Interviewer: What chemical problem does this site pose?

Designer: The target is an outer membrane efflux protein from Treponema putidum, possibly just one domain of it. The site is a long, mostly helical surface where leucines and isoleucines lie among polar and charged side chains. A binder has to cover the greasy patches while leaving the polar groups either a partner or access to water. All structures and binding changes here are computed rather than measured, reflecting how a prediction model judges each variant's interface.

Interviewer: The target sequence is: MLLLQAIQIRNNLKMLDEQIKNANSKIEALKLRNLEAESMYSSGYISEVECSLQKLELQEAELAYTSLRLSKIIYYLQFYNKKQL

The starting design, a 93-residue minibinder, is: SLKFLEKLLDLLIKMARILLDVMEEVIESGGKKSSEEIKKIVKKRFKKAYNEFVEENAEELKKDPEKREALKKVMKKMKERQEEFMEAIEKIQ

Predicted structure:
């Protein structure tokens, strides 16, 4: 029973790590899109609203990333405290 | 405006990062902080972030009840997230 729980905990942490990696990759892609949007706005190709909407998308991705990292830490603490006896 | 929404999202991100930073500090301390100490630290840092936001945006907030209402919604959301966070901490301790 304890071995099965340890395997399940390890698998859950691994899944969260993959989700965090994917969220970070999305942030990297959106940062590039925001650099393009800022350049296009400066050149008059898009409006300030269109540029702001692109920035908001990046901000939402940053929130998702932060929420995932918080979830991992809360889950890890449940495991860590059990080990500390 | 969208510019004010950007400021609200920055505040939300900052407050969510406060929760993350506090827990990393708790882990690095070896779990020596009580849930009461953790709660105090989070509340203090949340209050500081809120006060700075209000000070920086005082004129906009005075003039526009929709912006004040939007700020209230952000603070309610972060209070709920803080409570979920503290409940998880208390179950462990």
């Amino acid at each position: 029973m304890l071995l099965l729980q340890a395997i399940q905990i390890r698998n859950n942490l691994k899944m969260l790590d993959e989700q965090i990696k994917n969220a970070n990759s999305k942030i990297e892609a959106l940062k590039l899109r925001n650099l393009e949007a800022e350049s296009m706005y400066s050149s008059g190709y898009i409006s300030e609203v269109e540029c702001s909407l692109q920035k908001l998308e990046l901000q939402e991705a940053e929130l998702a990333y932060t929420s995932l990292r918080l979830s991992k830490i809360i889950y890890y603490l449940q495991f860590y405290n059990k080990k500390q006896l | 405006s969208l510019k004010f929404l950007e400021k609200l999202l920055d505040l939300l991100i900052k407050m969510a990062r406060i929760l993350l930073d506090v827990m990393e500090e708790v882990i690095e301390s070896g779990g020596k902080k009580s849930s009461e100490e953790i709660k105090k630290i989070v509340k203090k840092r949340f209050k500081k972030a809120y006060n700075e936001f209000v000070e920086e945006n005082a004129e906009e907030l005075k003039k526009d009840p929709e912006k004040r209402e939007a700020l209230k919604k952000v603070m309610k959301k972060m209070k709920e997230r803080q409570e979920e966070f503290m409940e998880a901490i208390e179950k462990i301790q």

Each step alters the parent sequence, meaning the best design so far. What happens with Leu5Glu and Leu19Ile together, in the binder's first helix?

Designer: Leu5 rests against target Leu56, and Leu19 against target Leu70. The pair is predicted to be deleterious, so the starting design stays. The variant has no reliably modelled placement. Putting a charge beside a leucine could be costly, but neither substitution can be blamed separately.

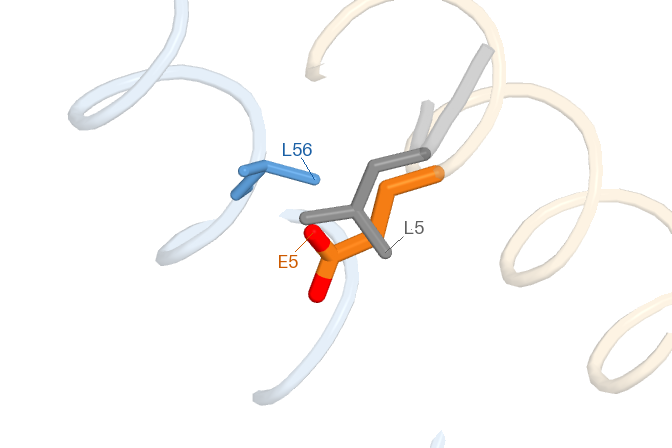
Leu5Glu near target Leu56, with the old side chain gray, the new one orange and target residues blue. In every panel, a dashed line is a polar contact in that particular model; the text counts only contacts that most of the models share.

Interviewer: What about Leu20Ile, in the same helix?

Designer: Leu20 contacts target Arg69. The substitution brings a large predicted gain and enters the parent sequence. Ile20 keeps Arg69 and adds target Thr66 and Leu70, while binder Ile13 picks up target Glu62. Isoleucine branches closer to the backbone than leucine, which probably puts the same bulk where this surface can use it.

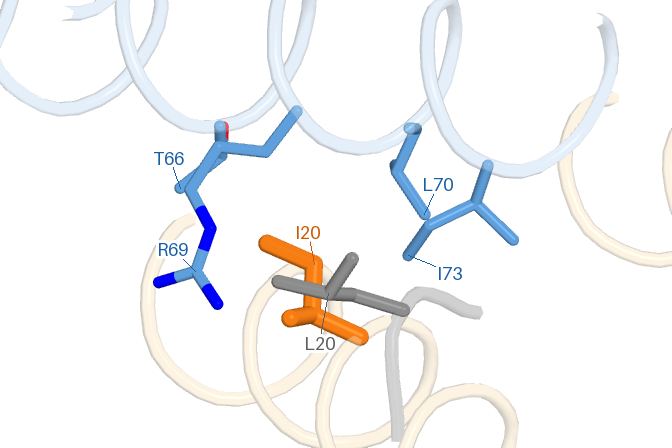
Leu20Ile with target Thr66, Arg69, Leu70 and Ile73.

Interviewer: And Ile92Met, in the binder's third helix?

Designer: Ile92 lies against target Leu77 and Asn81, with a backbone hydrogen bond to the latter. Computed binding goes up, and Met92 is carried forward. It retains only Leu77, which binder Ala88 now also touches. The flexible methionine may let the helix settle more comfortably against that leucine.

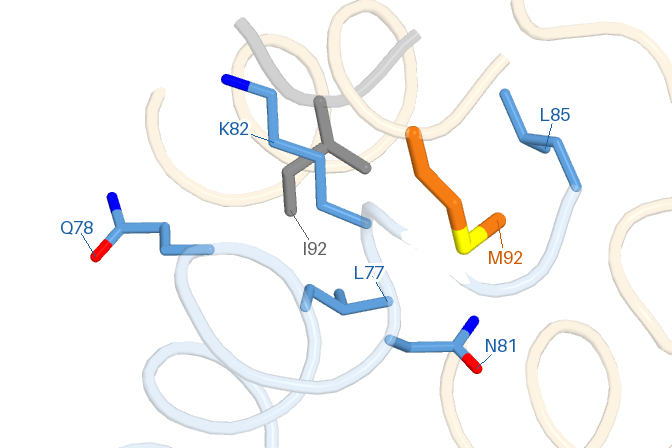
Ile92Met with target Leu77, Gln78, Asn81, Lys82 and Leu85.

Interviewer: Back in the first helix, how does Glu6Gln fare?

Designer: Glu6 hydrogen-bonds to target Ser52, nestles against it, Lys55 and Leu56, and has a backbone hydrogen bond with Gln59. There is a large predicted loss, so Glu6 stays. Gln6 bonds to the backbone of Ser52 and still engages Gln59, but leaves Lys55 and Leu56. Binder Leu2 also loses target Val49. In this parent sequence, the negative charge near Lys55 may help position the helix.

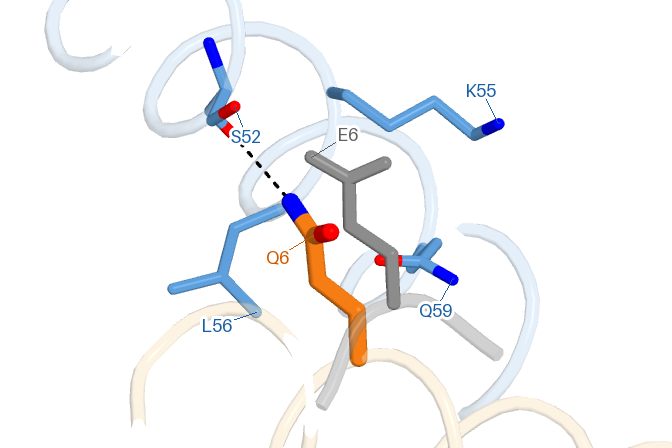
Glu6Gln with target Ser52, Lys55, Leu56 and Gln59.

Interviewer: What does Leu12Gln do?

Designer: Binder Leu12 meets target Leu63 from the first helix. The substitution is expected to hurt and is dropped. Gln12 still reaches Leu63, but a polar amide is probably a poorer partner for leucine, since it gives up water without getting a hydrogen bond from that side chain.

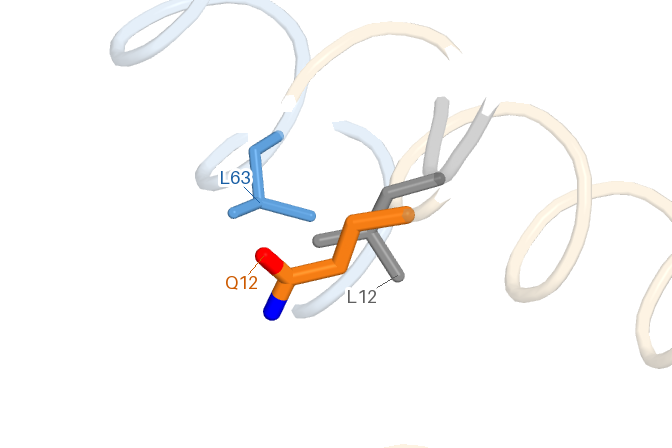
Leu12Gln beside target Leu63.

Interviewer: One helical turn along, what about Ala16Leu?

Designer: Ala16 touches target Thr66. Computed binding goes down, leaving the parent sequence unchanged. Leu16 has the same partner, while Phe85 in the binder's third helix loses target Ile73 and Ile74. The added bulk may shift how the helices sit, given the side chains now around it.

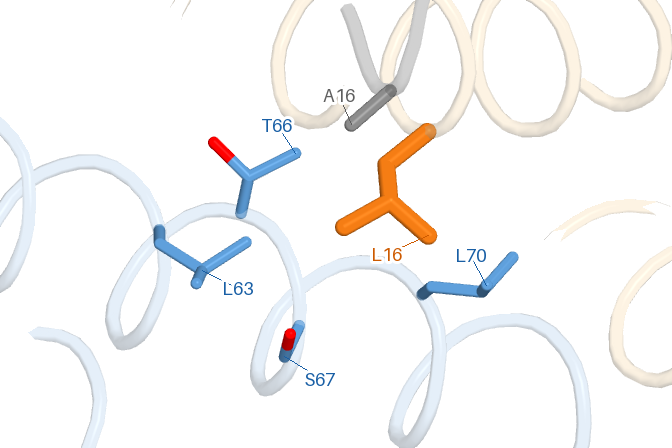
Ala16Leu with target Leu63, Thr66, Ser67 and Leu70.

Interviewer: How does Ile27Lys turn out?

Designer: Ile27, late in the binder's first helix, leans on target Tyr76 and Leu77. This step is a predicted loss and is set aside. Lys27 finds no lasting contact with the target. Its charged tip likely prefers water to that aromatic and aliphatic patch.

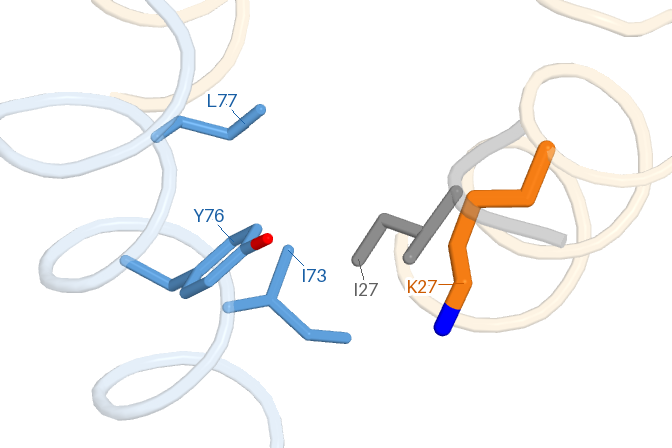
Ile27Lys with target Ile73, Tyr76 and Leu77.

Interviewer: And Asp10Tyr?

Designer: Asp10, also in the first helix, hydrogen-bonds to target Gln59. Computed binding falls sharply, so aspartate is retained. Tyr10 only grazes Gln59, and binder Ala16 and Ile20 both lose target Thr66. A short hydrogen-bond acceptor seems to suit the glutamine's amide in a way that the bulky ring cannot.

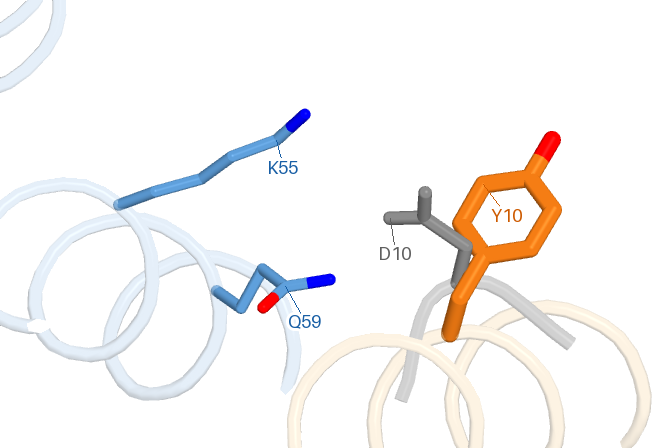
Asp10Tyr with target Lys55 and Gln59.

Interviewer: What comes of Ile89Met, in the third helix?

Designer: Ile89 makes only glancing contact with target Leu77. The substitution is predicted to be deleterious and is not kept. Met89 sits more fully against Leu77, but binder Phe85 switches to that leucine too, abandoning target Leu70, Ile73 and Ile74. The local improvement may come at the cost of broader hydrophobic coverage.

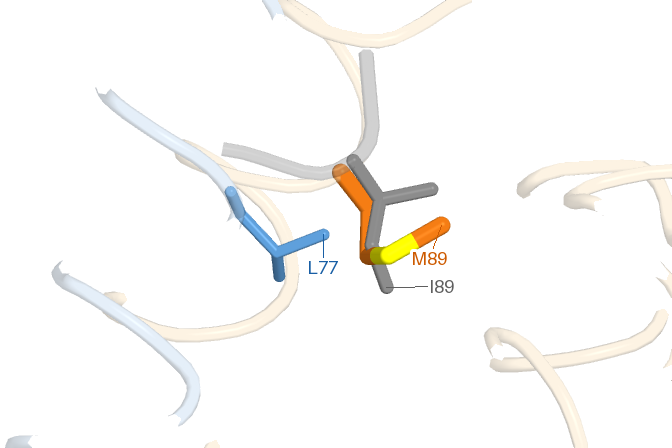
Ile89Met beside target Leu77.

Interviewer: What about Leu2Ser, at the start of the first helix?

Designer: Leu2 covers target Val49 and Ser52. The predicted loss is large, and the parent sequence stands. With serine, the binder cannot be placed with confidence, so there are no new contacts to interpret. A small polar side chain plausibly removes a hydrophobic anchor.

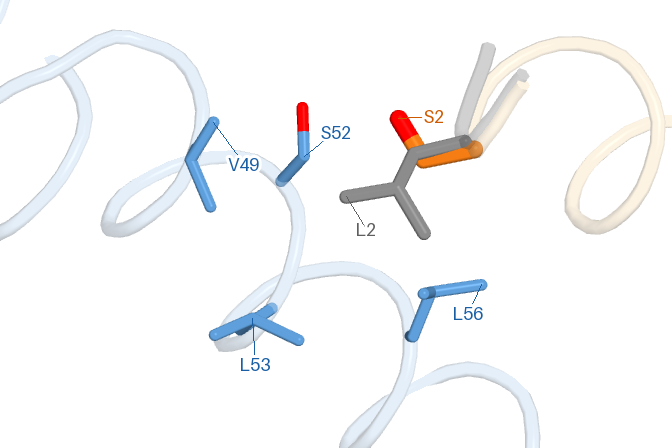
Leu2Ser with target Val49, Ser52, Leu53 and Leu56.

Interviewer: How does Leu12Met compare with the parent sequence?

Designer: Leu12's partner is again target Leu63. Computed binding drops, so leucine remains. Met12 preserves that contact, though binder Ile27 loses target Tyr76 and binder Phe85 loses target Ile73. Taken with the glutamine result, this suggests that leucine's branched shape matters, and that being hydrophobic is not enough.

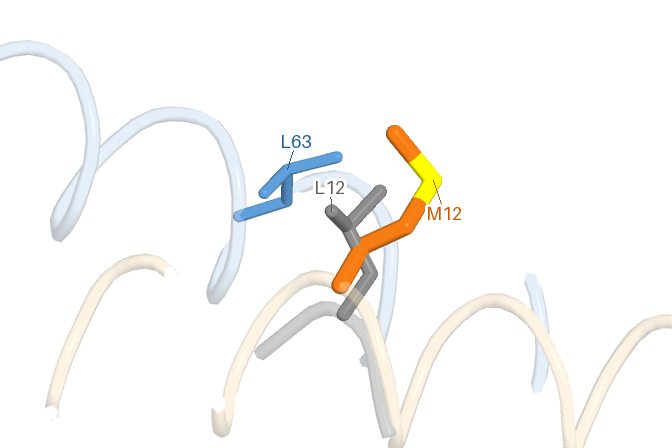
Leu12Met beside target Leu63.

Interviewer: And Leu2Glu?

Designer: Leu2 starts out against target Val49 and Ser52. This substitution is expected to hurt badly and is discarded. Glu2 touches target Leu56 instead, and contacts with target Glu62 and Thr66 are lost farther along the helix. As with serine, the likely problem is a polar group where the target offers a greasy surface.

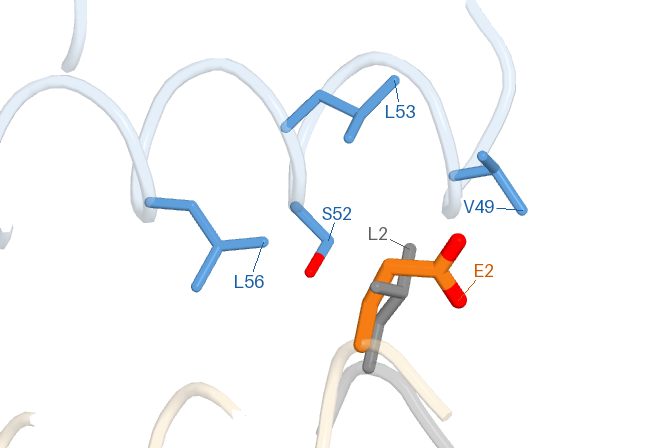
Leu2Glu with target Val49, Ser52, Leu53 and Leu56.

Interviewer: What happens with Ile13Met?

Designer: Ile13, midway along the binder's first helix, fits among target Gln59, Glu62 and Leu63. The step is predicted to be strongly deleterious, so Ile13 stays. No dependable arrangement of the complex emerges. Isoleucine's compact branch may fill this spot better than a long, flexible chain, but there are no contacts to confirm it.

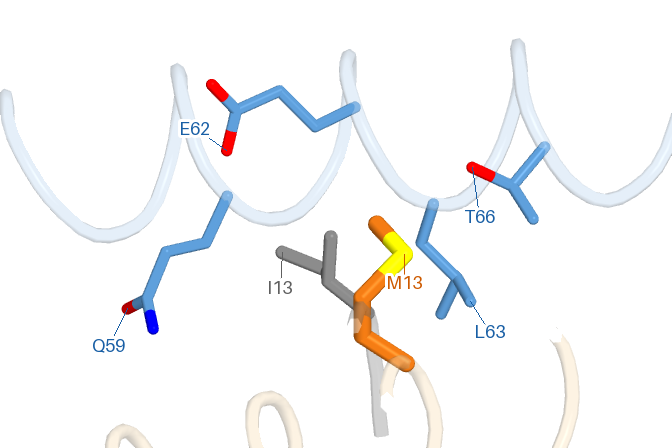
Ile13Met with target Gln59, Glu62, Leu63 and Thr66.

Interviewer: What about Lys33Leu, in a binder loop?

Designer: Lys33 has no persistent partner on the target. Computed binding goes down steeply, and lysine is kept. Leu33 has no partner either, yet binder Ala16 loses target Thr66, and binder Phe85 loses target Leu70 and Ile73. Local contacts do not explain this, although an indirect effect on the binder's fold is possible.

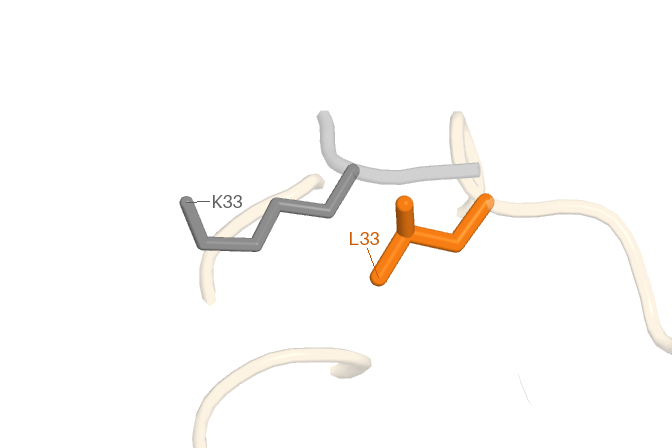
Lys33Leu, with no target residue close enough to be drawn.

Interviewer: How do Ala16Leu and Met23Asn fare together?

Designer: Both sit in the first helix, where Ala16 touches target Thr66 and Met23 touches target Ile73. The pair gives a predicted gain and joins the parent sequence. Leu16 and Asn23 keep those same partners. Elsewhere, binder Arg81 gains a hydrogen bond to target Ser71 and binder Leu2 reaches target Leu53, while binder Ile20 loses target Thr66.

Ala16Leu alone is a predicted loss on the same parent sequence, so Met23Asn makes the difference when Leu16 is present. Its effect by itself is unknown. Perhaps shrinking one side chain lets the helices accommodate the growth of the other.

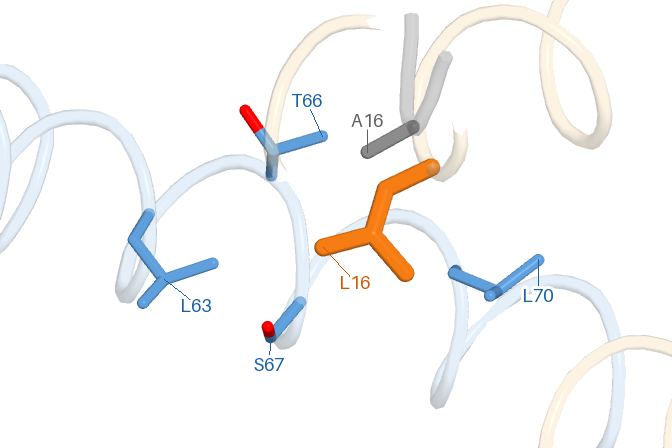
Ala16Leu with target Leu63, Thr66, Ser67 and Leu70.

Interviewer: Next door, what does Arg17Glu do?

Designer: Arg17 just brushes target Thr66. The substitution is predicted to be neutral and is not adopted. Glu17 makes the same marginal contact, so the position probably lies too far toward the edge of the interface for a charge reversal to matter.

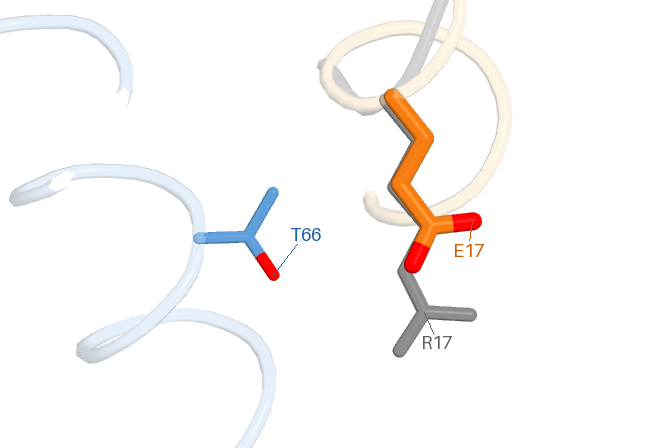
Arg17Glu near target Thr66.

Interviewer: And Glu6Gln on the current parent sequence?

Designer: Here Glu6 hydrogen-bonds to target Ser52, lies against Lys55, Leu56 and Gln59, and has its backbone hydrogen bond with Gln59. Computed binding is about unchanged, and Glu6 stays. Gln6 again bonds to the Ser52 backbone and holds on to Gln59, while binder Leu9 now picks up target Leu56. That contact may compensate, or the revised interface may depend less on this residue. The same substitution can thus be a large predicted loss in one background and neutral in another.

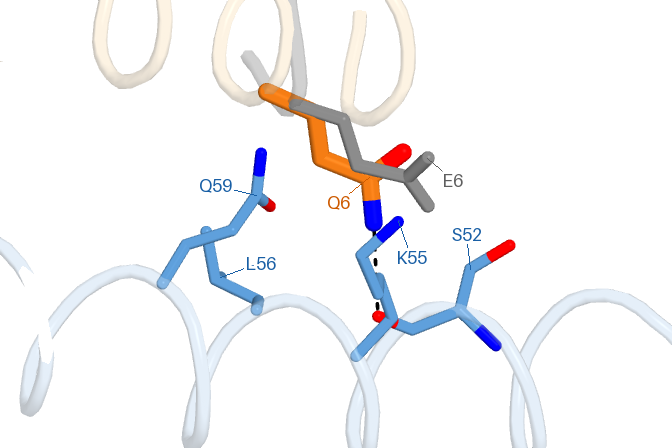
Glu6Gln with target Ser52, Lys55, Leu56 and Gln59.

Interviewer: Which design comes out best overall?

Designer: The one carrying Ala16Leu, Leu20Ile, Met23Asn and Ile92Met. It shows a large predicted gain over the start, with a confidently modelled interface.

Its sequence is: SLKFLEKLLDLLIKMLRILIDVNEEVIESGGKKSSEEIKKIVKKRFKKAYNEFVEENAEELKKDPEKREALKKVMKKMKERQEEFMEAIEKMQ

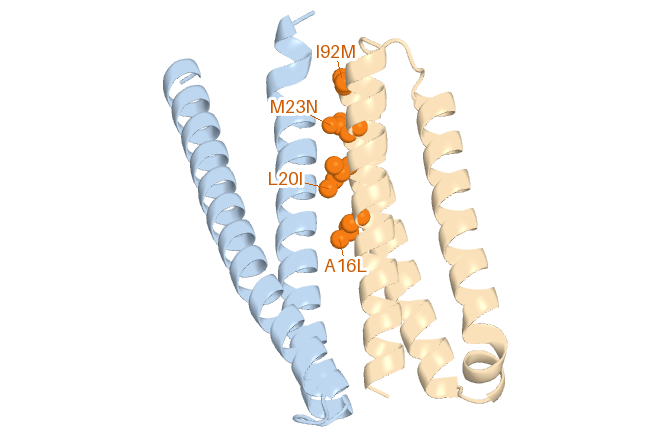
The whole final complex, with the target pale blue, the binder pale orange and side chains that differ from the start as orange spheres.

Interviewer: So what does this target want from a binder?

Designer: The predictions favor a stripe of branched hydrophobic side chains along the binder's first helix. Leu2 covers target Val49 and Leu53, Leu12 and Ile13 meet target Leu63, and Ile20 lies against target Arg69, Leu70 and Ile73. Shape counts, with isoleucine preferred to leucine at position 20. Beside that stripe, they favor hydrogen-bonding partners for target Ser52 and Gln59: aspartate at binder position 10, and glutamate as the safer choice at 6. Leu16 is favored in the company of Asn23.

From the third helix, the preferred design covers target Leu77 with Ala88 and Ile89, sets Met92 against target Asn81, and offers Arg81 to target Ser71.

The predictions disfavor polar replacements at binder positions 2 and 12, lysine at 27, tyrosine at 10, and methionine at 12, 13 or 89. They also argue against Leu5Glu with Leu19Ile, and against leucine at loop position 33, even though it lies away from the target.